Q: The target is an Imm8 family immunity protein from Achromobacter.

Target sequence: MKVLALKYLGFGNESLNSFAPDHPKNFCLWLDLSIGFLDEDDGDFFQVGICTPTWLAHQVSIRQVVVPRNLLIVEEFCFDVIKKKIEEIIMQSARDSGAESMAALSRYFSWEFDI

Starting minibinder: GLTDEQKEAIRAVFRKLQKEVFIEKKPGDKKQRLFIKYAQEIFDLFENDLGLEVTPELKAEFDDIMKEAKAADFNDYQAARALYQRLIKLFLGQ

Computed backbone of the complex, before any changes:
Amino acid sequence: MKVLALKYLGFGNESLNSFAPDHPKNFCLWLDLSIGFLDEDDGDFFQVGICTPTWLAHQVSIRQVVVPRNLLIVEEFCFDVIKKKIEEIIMQSARDSGAESMAALSRYFSWEFDI
Amino acid sequence: GLTDEQKEAIRAVFRKLQKEVFIEKKPGDKKQRLFIKYAQEIFDLFENDLGLEVTPELKAEFDDIMKEAKAADFNDYQAARALYQRLIKLFLGQ
């Protein structure tokens, strides 16, 4: 059985565990992910937004309608909670082929090759 | 558009670029040289190995990307990512 692994999780040049938003209950943070099979060196880039209900409510008040693609909604910033959920999604997205796995991941994360 | 085989050939070079420029730790000047090397490799693959048409618009955008890459500070992650995303759109958004 093929196993997907998170090979990189970060925000720019910073590891997420060394970075925290100024307002832990009011933010939106777009993370870079590299995801690939455990037995391979390479992975593909994905992006996912982490945001809070407070931030999202403000966006709705400005824009009237928000289409929430590729967002994970959390009450408060917590690195361990965020990472654990990302890893759960990755584990549940594994399929028999690379193409099917990338398609499954794209249901949650923005795949940079899906253009 | 591109066939699935053509896309995968191009993606394979992009994966090398991703690893060597964005994941592995390197000085910014080495990241810059590797970006330029792989961008040229992708262009050559597209035109020569895959036999795909290089329109004047594609060539102009590729030249602009290369000019900006030669001037960019590859310690600036967001700047480097922007160039990378333009390169992906250029070759895989056909």
């Amino acid at each position: 059985m093929k196993v997907l692994a998170l090979k990189y999780l970060g925000f720019g040049n910073e590891s997420l565990n060394s970075f925290a938003p100024d307002h832990p209950k009011n933010f939106c943070l777009w993370l870079d992910l590299s995801i690939g099979f455990l037995d391979e060196d390479d992975g593909d880039f994905f992006q996912v937004g982490i945001c809070t209900p407070t931030w999202l409510a403000h966006q709705v008040s400005i824009r009237q309608v928000v289409v929430p693609r590729n967002l994970l909604i959390v009450e408060e910033f917590c690195f361990d909670v965020i990472k654990k959920k990302i890893e759960e999604i990755i584990m549940q997205s594994a399929r028999d082929s690379g193409a099917e796995s990338m398609a499954a991941l794209s249901r949650y994360f923005s795949w940079e090759f899906d253009i | 558009g591109l066939t699935d085989e053509q896309k995968e050939a191009i993606r394979a070079v992009f994966r090398k670029l991703q690893k060597e420029v964005f994941i592995e730790k390197k000085p910014g000047d080495k990241k810059q040289r590797l970006f330029i090397k792989y961008a040229q490799e992708i262009f050559d693959l597209f035109e020569n190995d895959l036999g795909l048409e290089v329109t004047p618009e594609l060539k102009a955008e590729f030249d602009d990307i290369m000019k900006e890459a030669k001037a960019a500070d590859f310690n600036d992650y967001q700047a480097a990512r922007a160039l990378y995303q333009r390169l992906i759109k250029l070759f895989l958004g056909q």

A: All structures and binding effects here are computed predictions, not laboratory measurements.

Q: The first mutant combines R15M and G93A. In binder helix 1, R15 lies against target D42 and F113 and forms a salt bridge with D44. G93, in a binder loop, grazes target I115. What do you predict for target engagement?

A: Probably far weaker engagement, and no reliable pose emerges. Methionine cannot pair with D44's negative charge, a plausible cause, though the replacements are not separated here. The start remains the running best.

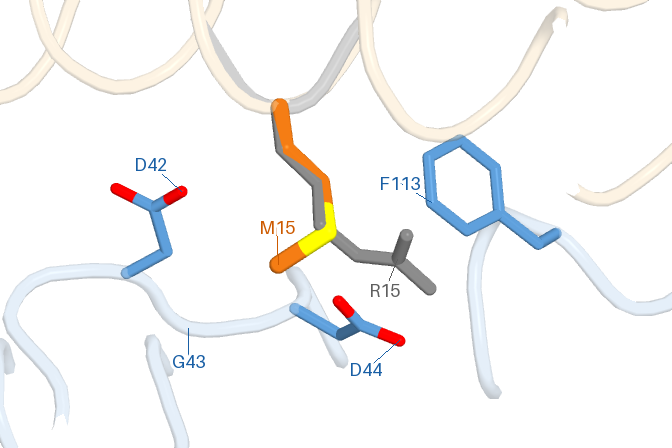
R15M on the earlier pose near target D42, D44 and F113, with the old side chain gray, the new one orange and target residues blue. Each close-up shows one of several predicted models, with close polar atoms joined by dashes; the description keeps to bonds found in a majority of the models.

Q: Is the binder improved by R15H with K19R? K19, also in helix 1, only brushes target D41 and D42.

A: It appears not; predicted binding worsens. H15 keeps the packing but meets D44 with a hydrogen bond, R19 gains a salt bridge to D42, and binder N75 loses its backbone hydrogen bond to target N13. Mostly neutral histidine may be a poor substitute beside these acids.

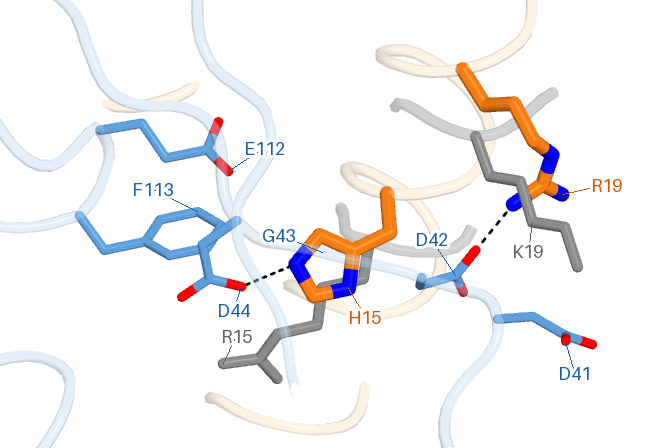
R15H and K19R near target D41, D42, D44 and F113.

Q: In binder helix 4, Y77 touches target G12 and hydrogen-bonds to D32, while Y84 skims F45, E112 and F113. Would you expect Y77F with Y84R to loosen the hold?

A: No, the predicted hold tightens greatly, and this becomes the running best. F77 nestles against target Y8, G12, N13, D32 and F45, with a backbone hydrogen bond to N13, while N75 loses its own. R84 rests on F45 and forms a salt bridge with E112. Binder Q18 also gains a hydrogen bond to target S34. Dropping the hydroxyl may let the ring settle better, and arginine complements an acid, but neither earns the credit alone.

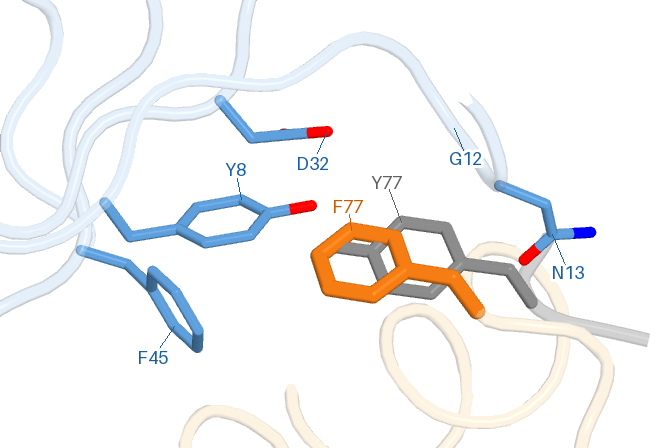
Y77F near target Y8, G12, N13, D32 and F45.

Q: Binder Q18, in helix 1, hydrogen-bonds to target S34 and the G43 backbone and leans on F45. Is a mutant with Q18M and G93L, at the glycine beside target I115, a stronger binder?

A: No, it is predicted to be much weaker. L93 reaches I115 and M18 keeps F45, but the hydrogen bonds vanish, and binder R11, R15 and K19 lose some packing. Methionine probably fills the space without satisfying its polar groups.

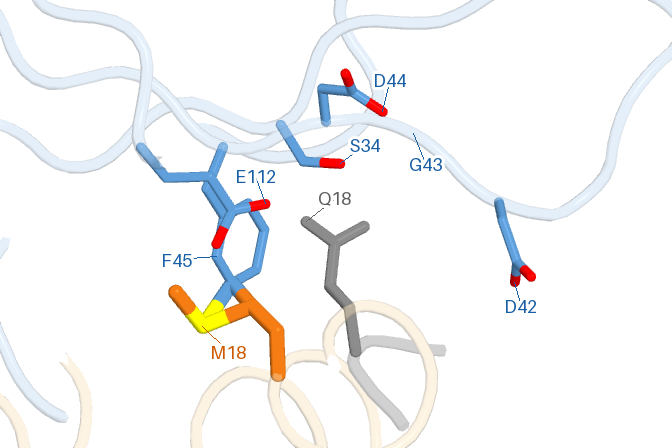
Q18M near target S34, G43 and F45.

Q: Which way do R15E and F77V shift affinity? Binder R15 pairs with target D44, and F77 fills the patch around Y8 and F45.

A: Downward; affinity likely drops steeply, with no dependable pose. Glutamate would face like charges, and valine is probably too small to cover the ring's patch. Either could be responsible.

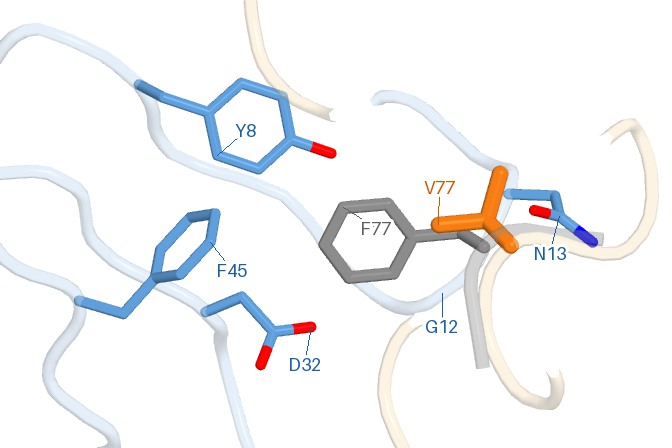
F77V on the earlier pose near target Y8, G12, N13, D32 and F45.

Q: D29, in binder helix 2, has no lasting target contact. Does D29A damage binding?

A: It doesn't; predicted binding is stable. A29 also stays clear of the target, which likely explains the tolerance. Binder D76 gains a hydrogen bond to target N13, while R11 leaves target W111. The replacement is not kept.

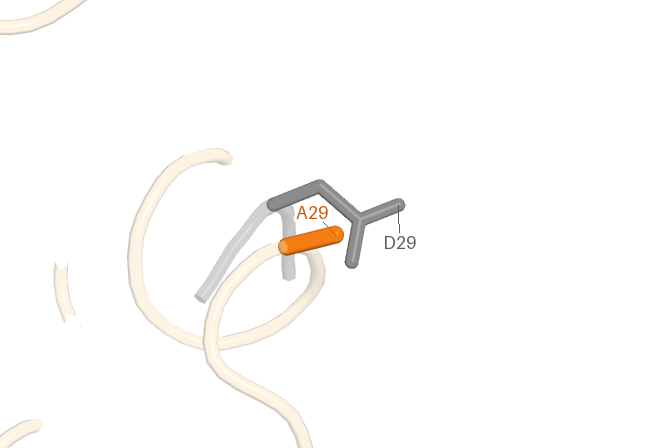
D29A, with no target residue close enough to draw.

Q: Now Q18M, at the binder's link to target S34 and G43, comes with I88V. In helix 4, I88 sits against target E112, F113 and I115. What happens to engagement?

A: It probably becomes far weaker. M18 again lacks the hydrogen bonds, the shorter V88 hardly reaches its neighbors, and binder K19 loses its salt bridge to target D41. Both poor results with M18 cast suspicion on it, though thinner packing at 88 may contribute.

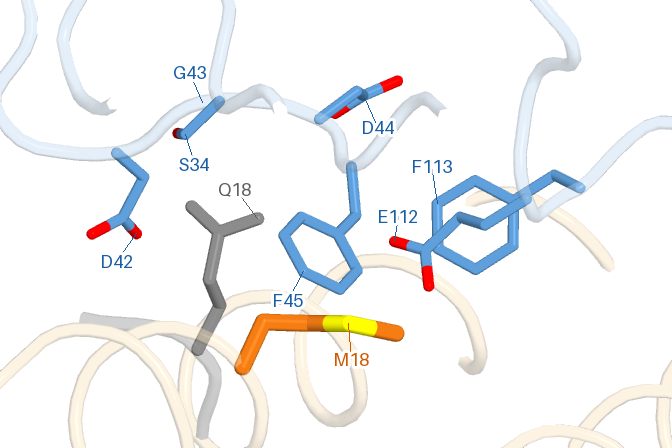
Q18M near target S34, G43, F45 and E112.

Q: L92, in binder helix 4, rests on target F113. Does L92F improve the binder?

A: It appears not; predicted binding hardly changes. F92 touches both F113 and I115, but binder I88 loses I115, so the larger ring may simply take over a neighbor's contact. Leucine stays.

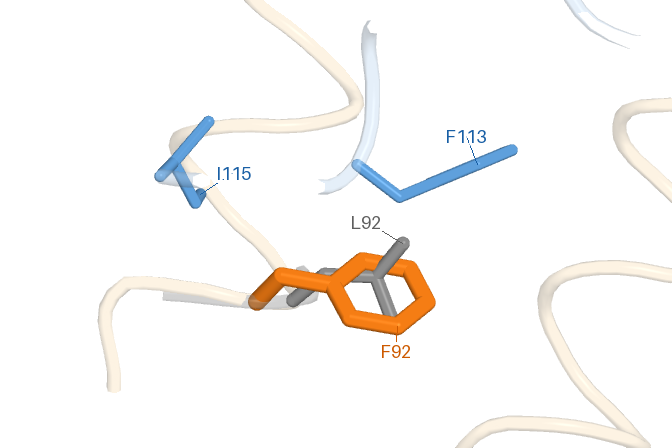
L92F near target F113 and I115.

Q: Would you expect R15M alone, at the binder's contact with target D42 and D44, to loosen the hold?

A: Yes, the modelled hold loosens drastically, leaving no trustworthy pose. This replacement is enough by itself to undo the running best, suggesting that a long, nonpolar side chain cannot stand in for arginine against these aspartates.

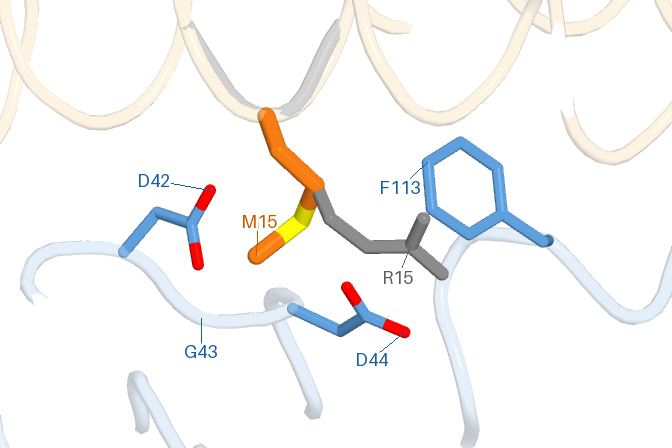
R15M on the earlier pose near target D42, D44 and F113.

Q: Is the mutant with only R15E, at that same contact, a stronger binder?

A: No, it is predicted to be far weaker, again without a settled pose. Repulsion from target D42 and D44 is the likely reason. The earlier result with F77V therefore says little about valine itself.

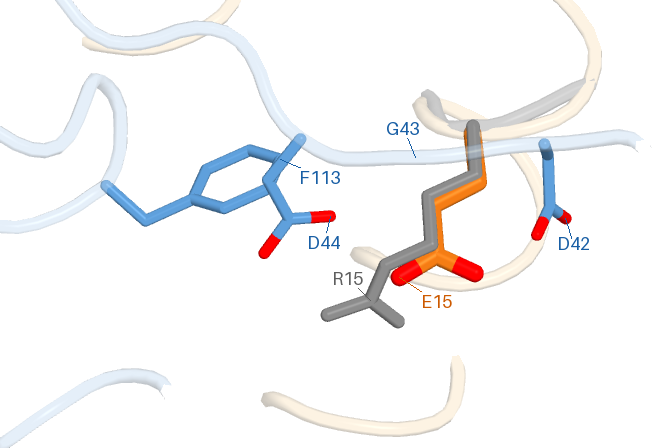
R15E on the earlier pose near target D42, D44 and F113.

Q: Next are R15K, again facing target D44, and D76S, at a binder loop residue that just reaches target N13. Which way does affinity move?

A: Downward; it likely drops a long way. Yet K15 keeps the D42 packing and D44 salt bridge, and S76 still grazes N13, so these contacts don't explain it. Elsewhere, binder R11, I23 and Q78 lose packing on target W111, Y8 and G12, respectively. Arginine's broad, flat tip may matter beyond its charge, but D76S could share the blame.

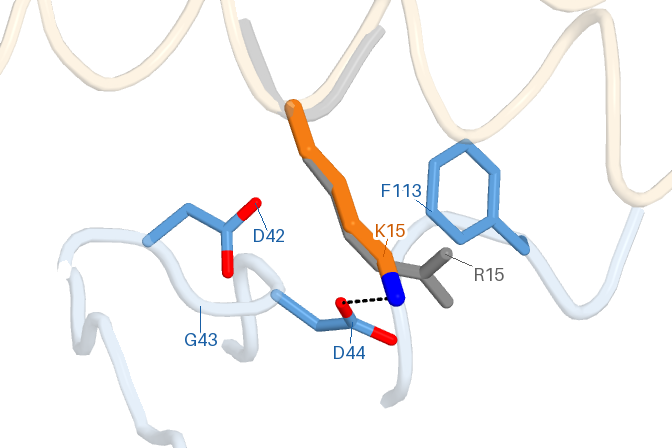
R15K near target D42, D44 and F113.

Q: Binder R15 and K19 form salt bridges with target D44 and D41, respectively. Assess whether R15I with K19E damages binding.

A: It does; predicted binding suffers and the pose shifts. I15 moves onto target F45 and F113, E19 scarcely meets F45, and binder Q18 trades S34 and G43 for D32. With both positive charges gone, the acidic stretch probably no longer holds helix 1 in place.

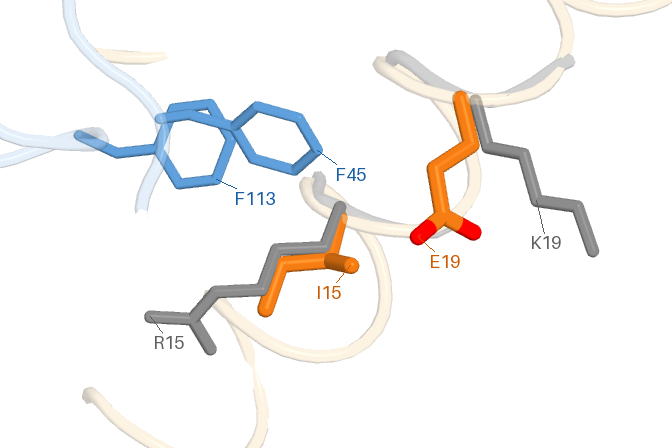
R15I and K19E near target F45 and F113, with the old binder laid onto the new pose.

Q: R81, in binder helix 4, forms a salt bridge with target D32 and touches Q47. What do you predict for engagement with R81L?

A: Probably stronger engagement, making this the running best. L81 gives up those contacts and lies against target F45. Leucine suits an aromatic face, and the salt bridge may not have repaid the cost of drawing its charges out of water.

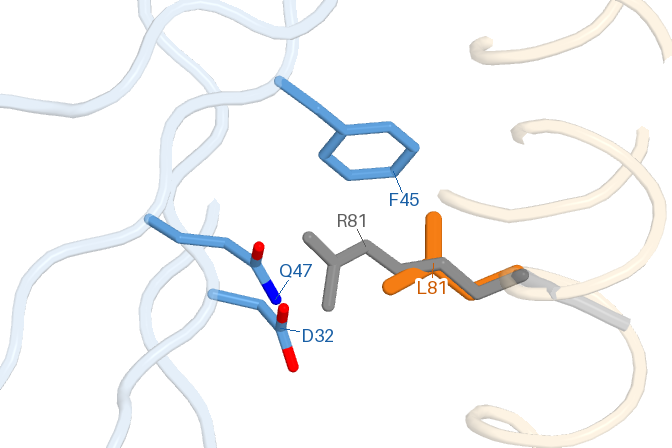
R81L near target D32, F45 and Q47.

Q: Is the binder improved by G93T, at the loop position that grazes target I115?

A: It appears not; predicted binding is about the same. T93 makes fuller contact with I115, but extra packing at this edge seems to add little. Glycine is retained.

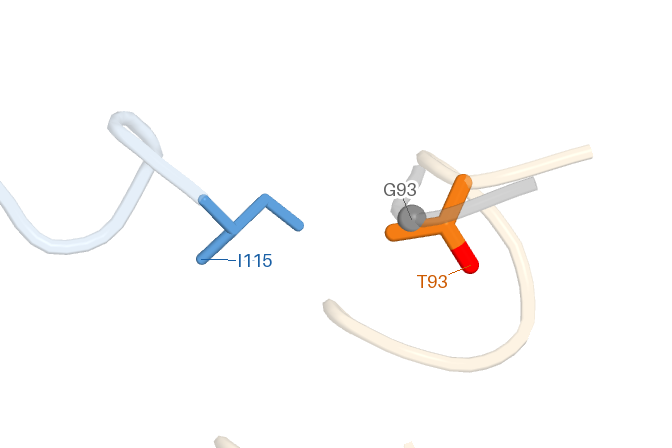
G93T near target I115.

Q: K30, in binder helix 2, makes no steady contact, while Q78, in helix 4, touches target G12 and hydrogen-bonds to D32. Would you expect K30E with Q78N to loosen the hold?

A: No, it is predicted to tighten, and both enter the running best. E30 stays off the target, and N78 only skims G12, N13 and D32. The contacts don't explain the gain, and it cannot be assigned to either replacement.

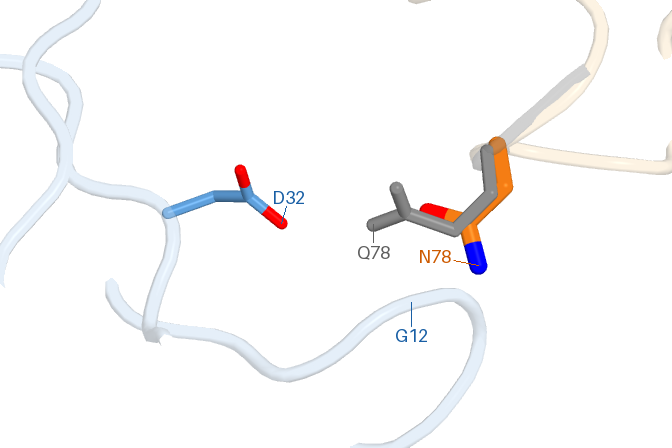
Q78N near target G12 and D32.

Q: Is a mutant with F77L and G93V stronger? Binder F77 covers target Y8, G12, N13, D32 and F45, and G93 borders I115.

A: No, it is predicted to be much weaker, with no convincing pose. Leucine may lack the flat surface this patch favors. Since similarly shaped threonine was tolerated at 93, F77L is the likelier cause, though it is not isolated.

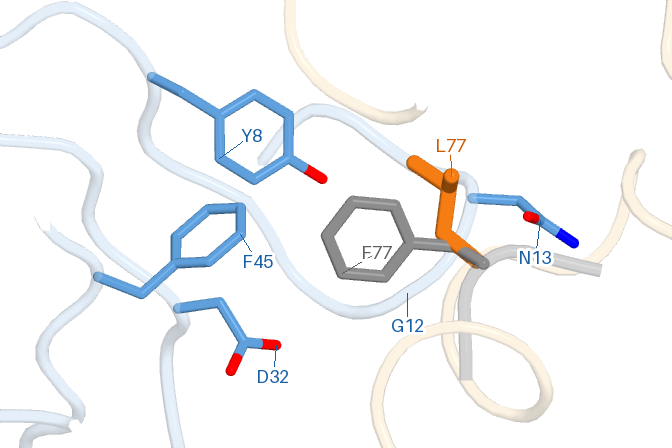
F77L near target Y8, G12, N13, D32 and F45.

Q: In binder helix 1, R11 lies against target W111 and F113, and Q18 hydrogen-bonds to S34 and G43. Which way do R11K and Q18I shift affinity?

A: Downward; affinity likely falls sharply, and no pose is reliable. Isoleucine, like methionine, cannot reproduce glutamine's hydrogen bonds, and lysine offers the aromatic rings less flat surface than arginine. Both may contribute.

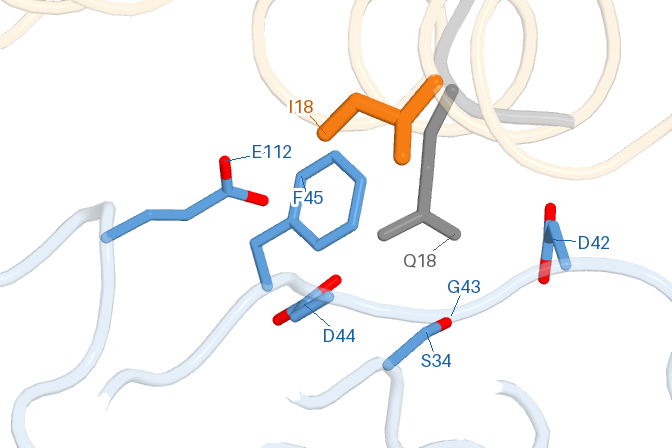
Q18I on the earlier pose near target S34, G43 and F45.

Q: Assess whether R15H with Q85M damages binding. Binder R15 still pairs with target D44, and Q85, in helix 4, brushes Q47.

A: It does; predicted binding suffers. H15 again trades the salt bridge for a hydrogen bond, M85 settles on target E112, and binder I23 loses target Y8. The echo of the earlier histidine mutant points toward position 15, without proving it.

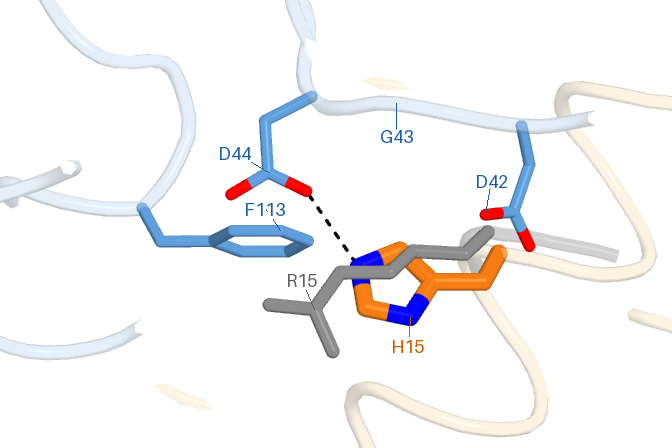
R15H near target D42, D44 and F113.

Q: What do you predict for engagement with R11E and K89R? Binder R11 rests on target W111 and F113, and K89, in helix 4, just reaches I115.

A: Probably far weaker engagement. E11 keeps F113 but loses W111, while R89 remains marginal. Losing W111 was tolerated with D29A, so placing a negative charge near an acidic surface may be the greater problem, though the replacements are not separated.

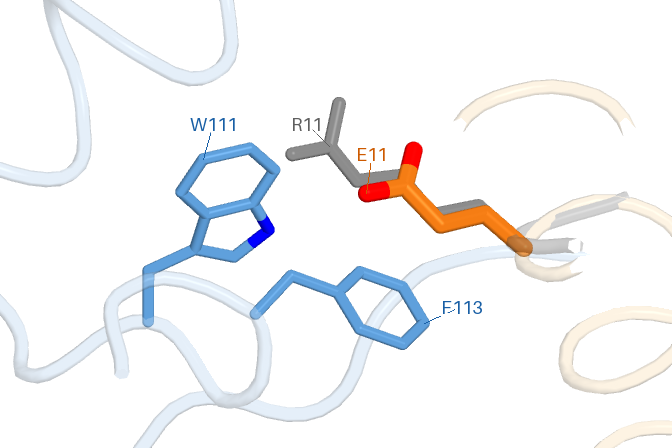
R11E near target W111 and F113.

Q: Which design is best overall?

A: The one carrying K30E, Y77F, Q78N, R81L and Y84R. It is predicted to bind far better than the start, with a confidently modelled interface.

Final sequence: GLTDEQKEAIRAVFRKLQKEVFIEKKPGDEKQRLFIKYAQEIFDLFENDLGLEVTPELKAEFDDIMKEAKAADFNDFNAALALRQRLIKLFLGQ

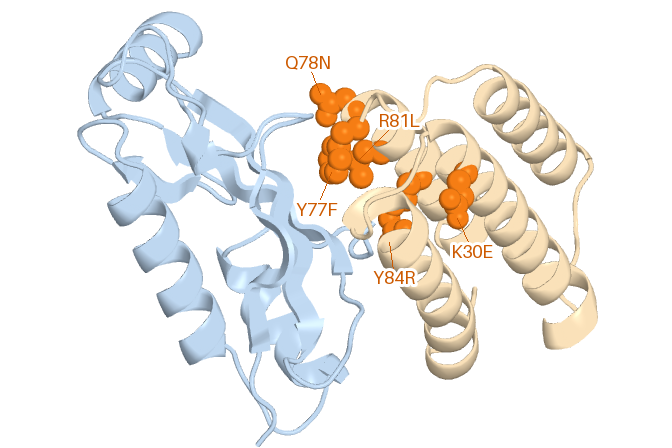
The final complex, with the target pale blue, the binder pale orange and the changed side chains as orange spheres.

Q: What does this target want from a binder?

A: The predictions favor positive and polar side chains from helix 1 along the target's acidic stretch. Binder R15, facing D42 and D44, has the clearest support, since every mutant replacing it fares worse. K19 pairs with target D41, and Q18 supplies hydrogen bonds to S34 and G43.

Around target F45, they favor nonpolar packing from binder F22 and L81, with the ring of F77 extending toward Y8 and N13, and R84 reaching E112. Binder R11, F14, I88 and L92 cover the patch around target W111, F113 and I115, where extra bulk at 92 or 93 brings no predicted gain.

They argue against acidic or nonpolar residues at binder position 15 and, less firmly because these replacements come in pairs, against nonpolar residues at 18, smaller nonaromatic ones at 77 and acids at 11 or 19. Nor is every salt bridge worth keeping: at 81, leucine is favored over arginine.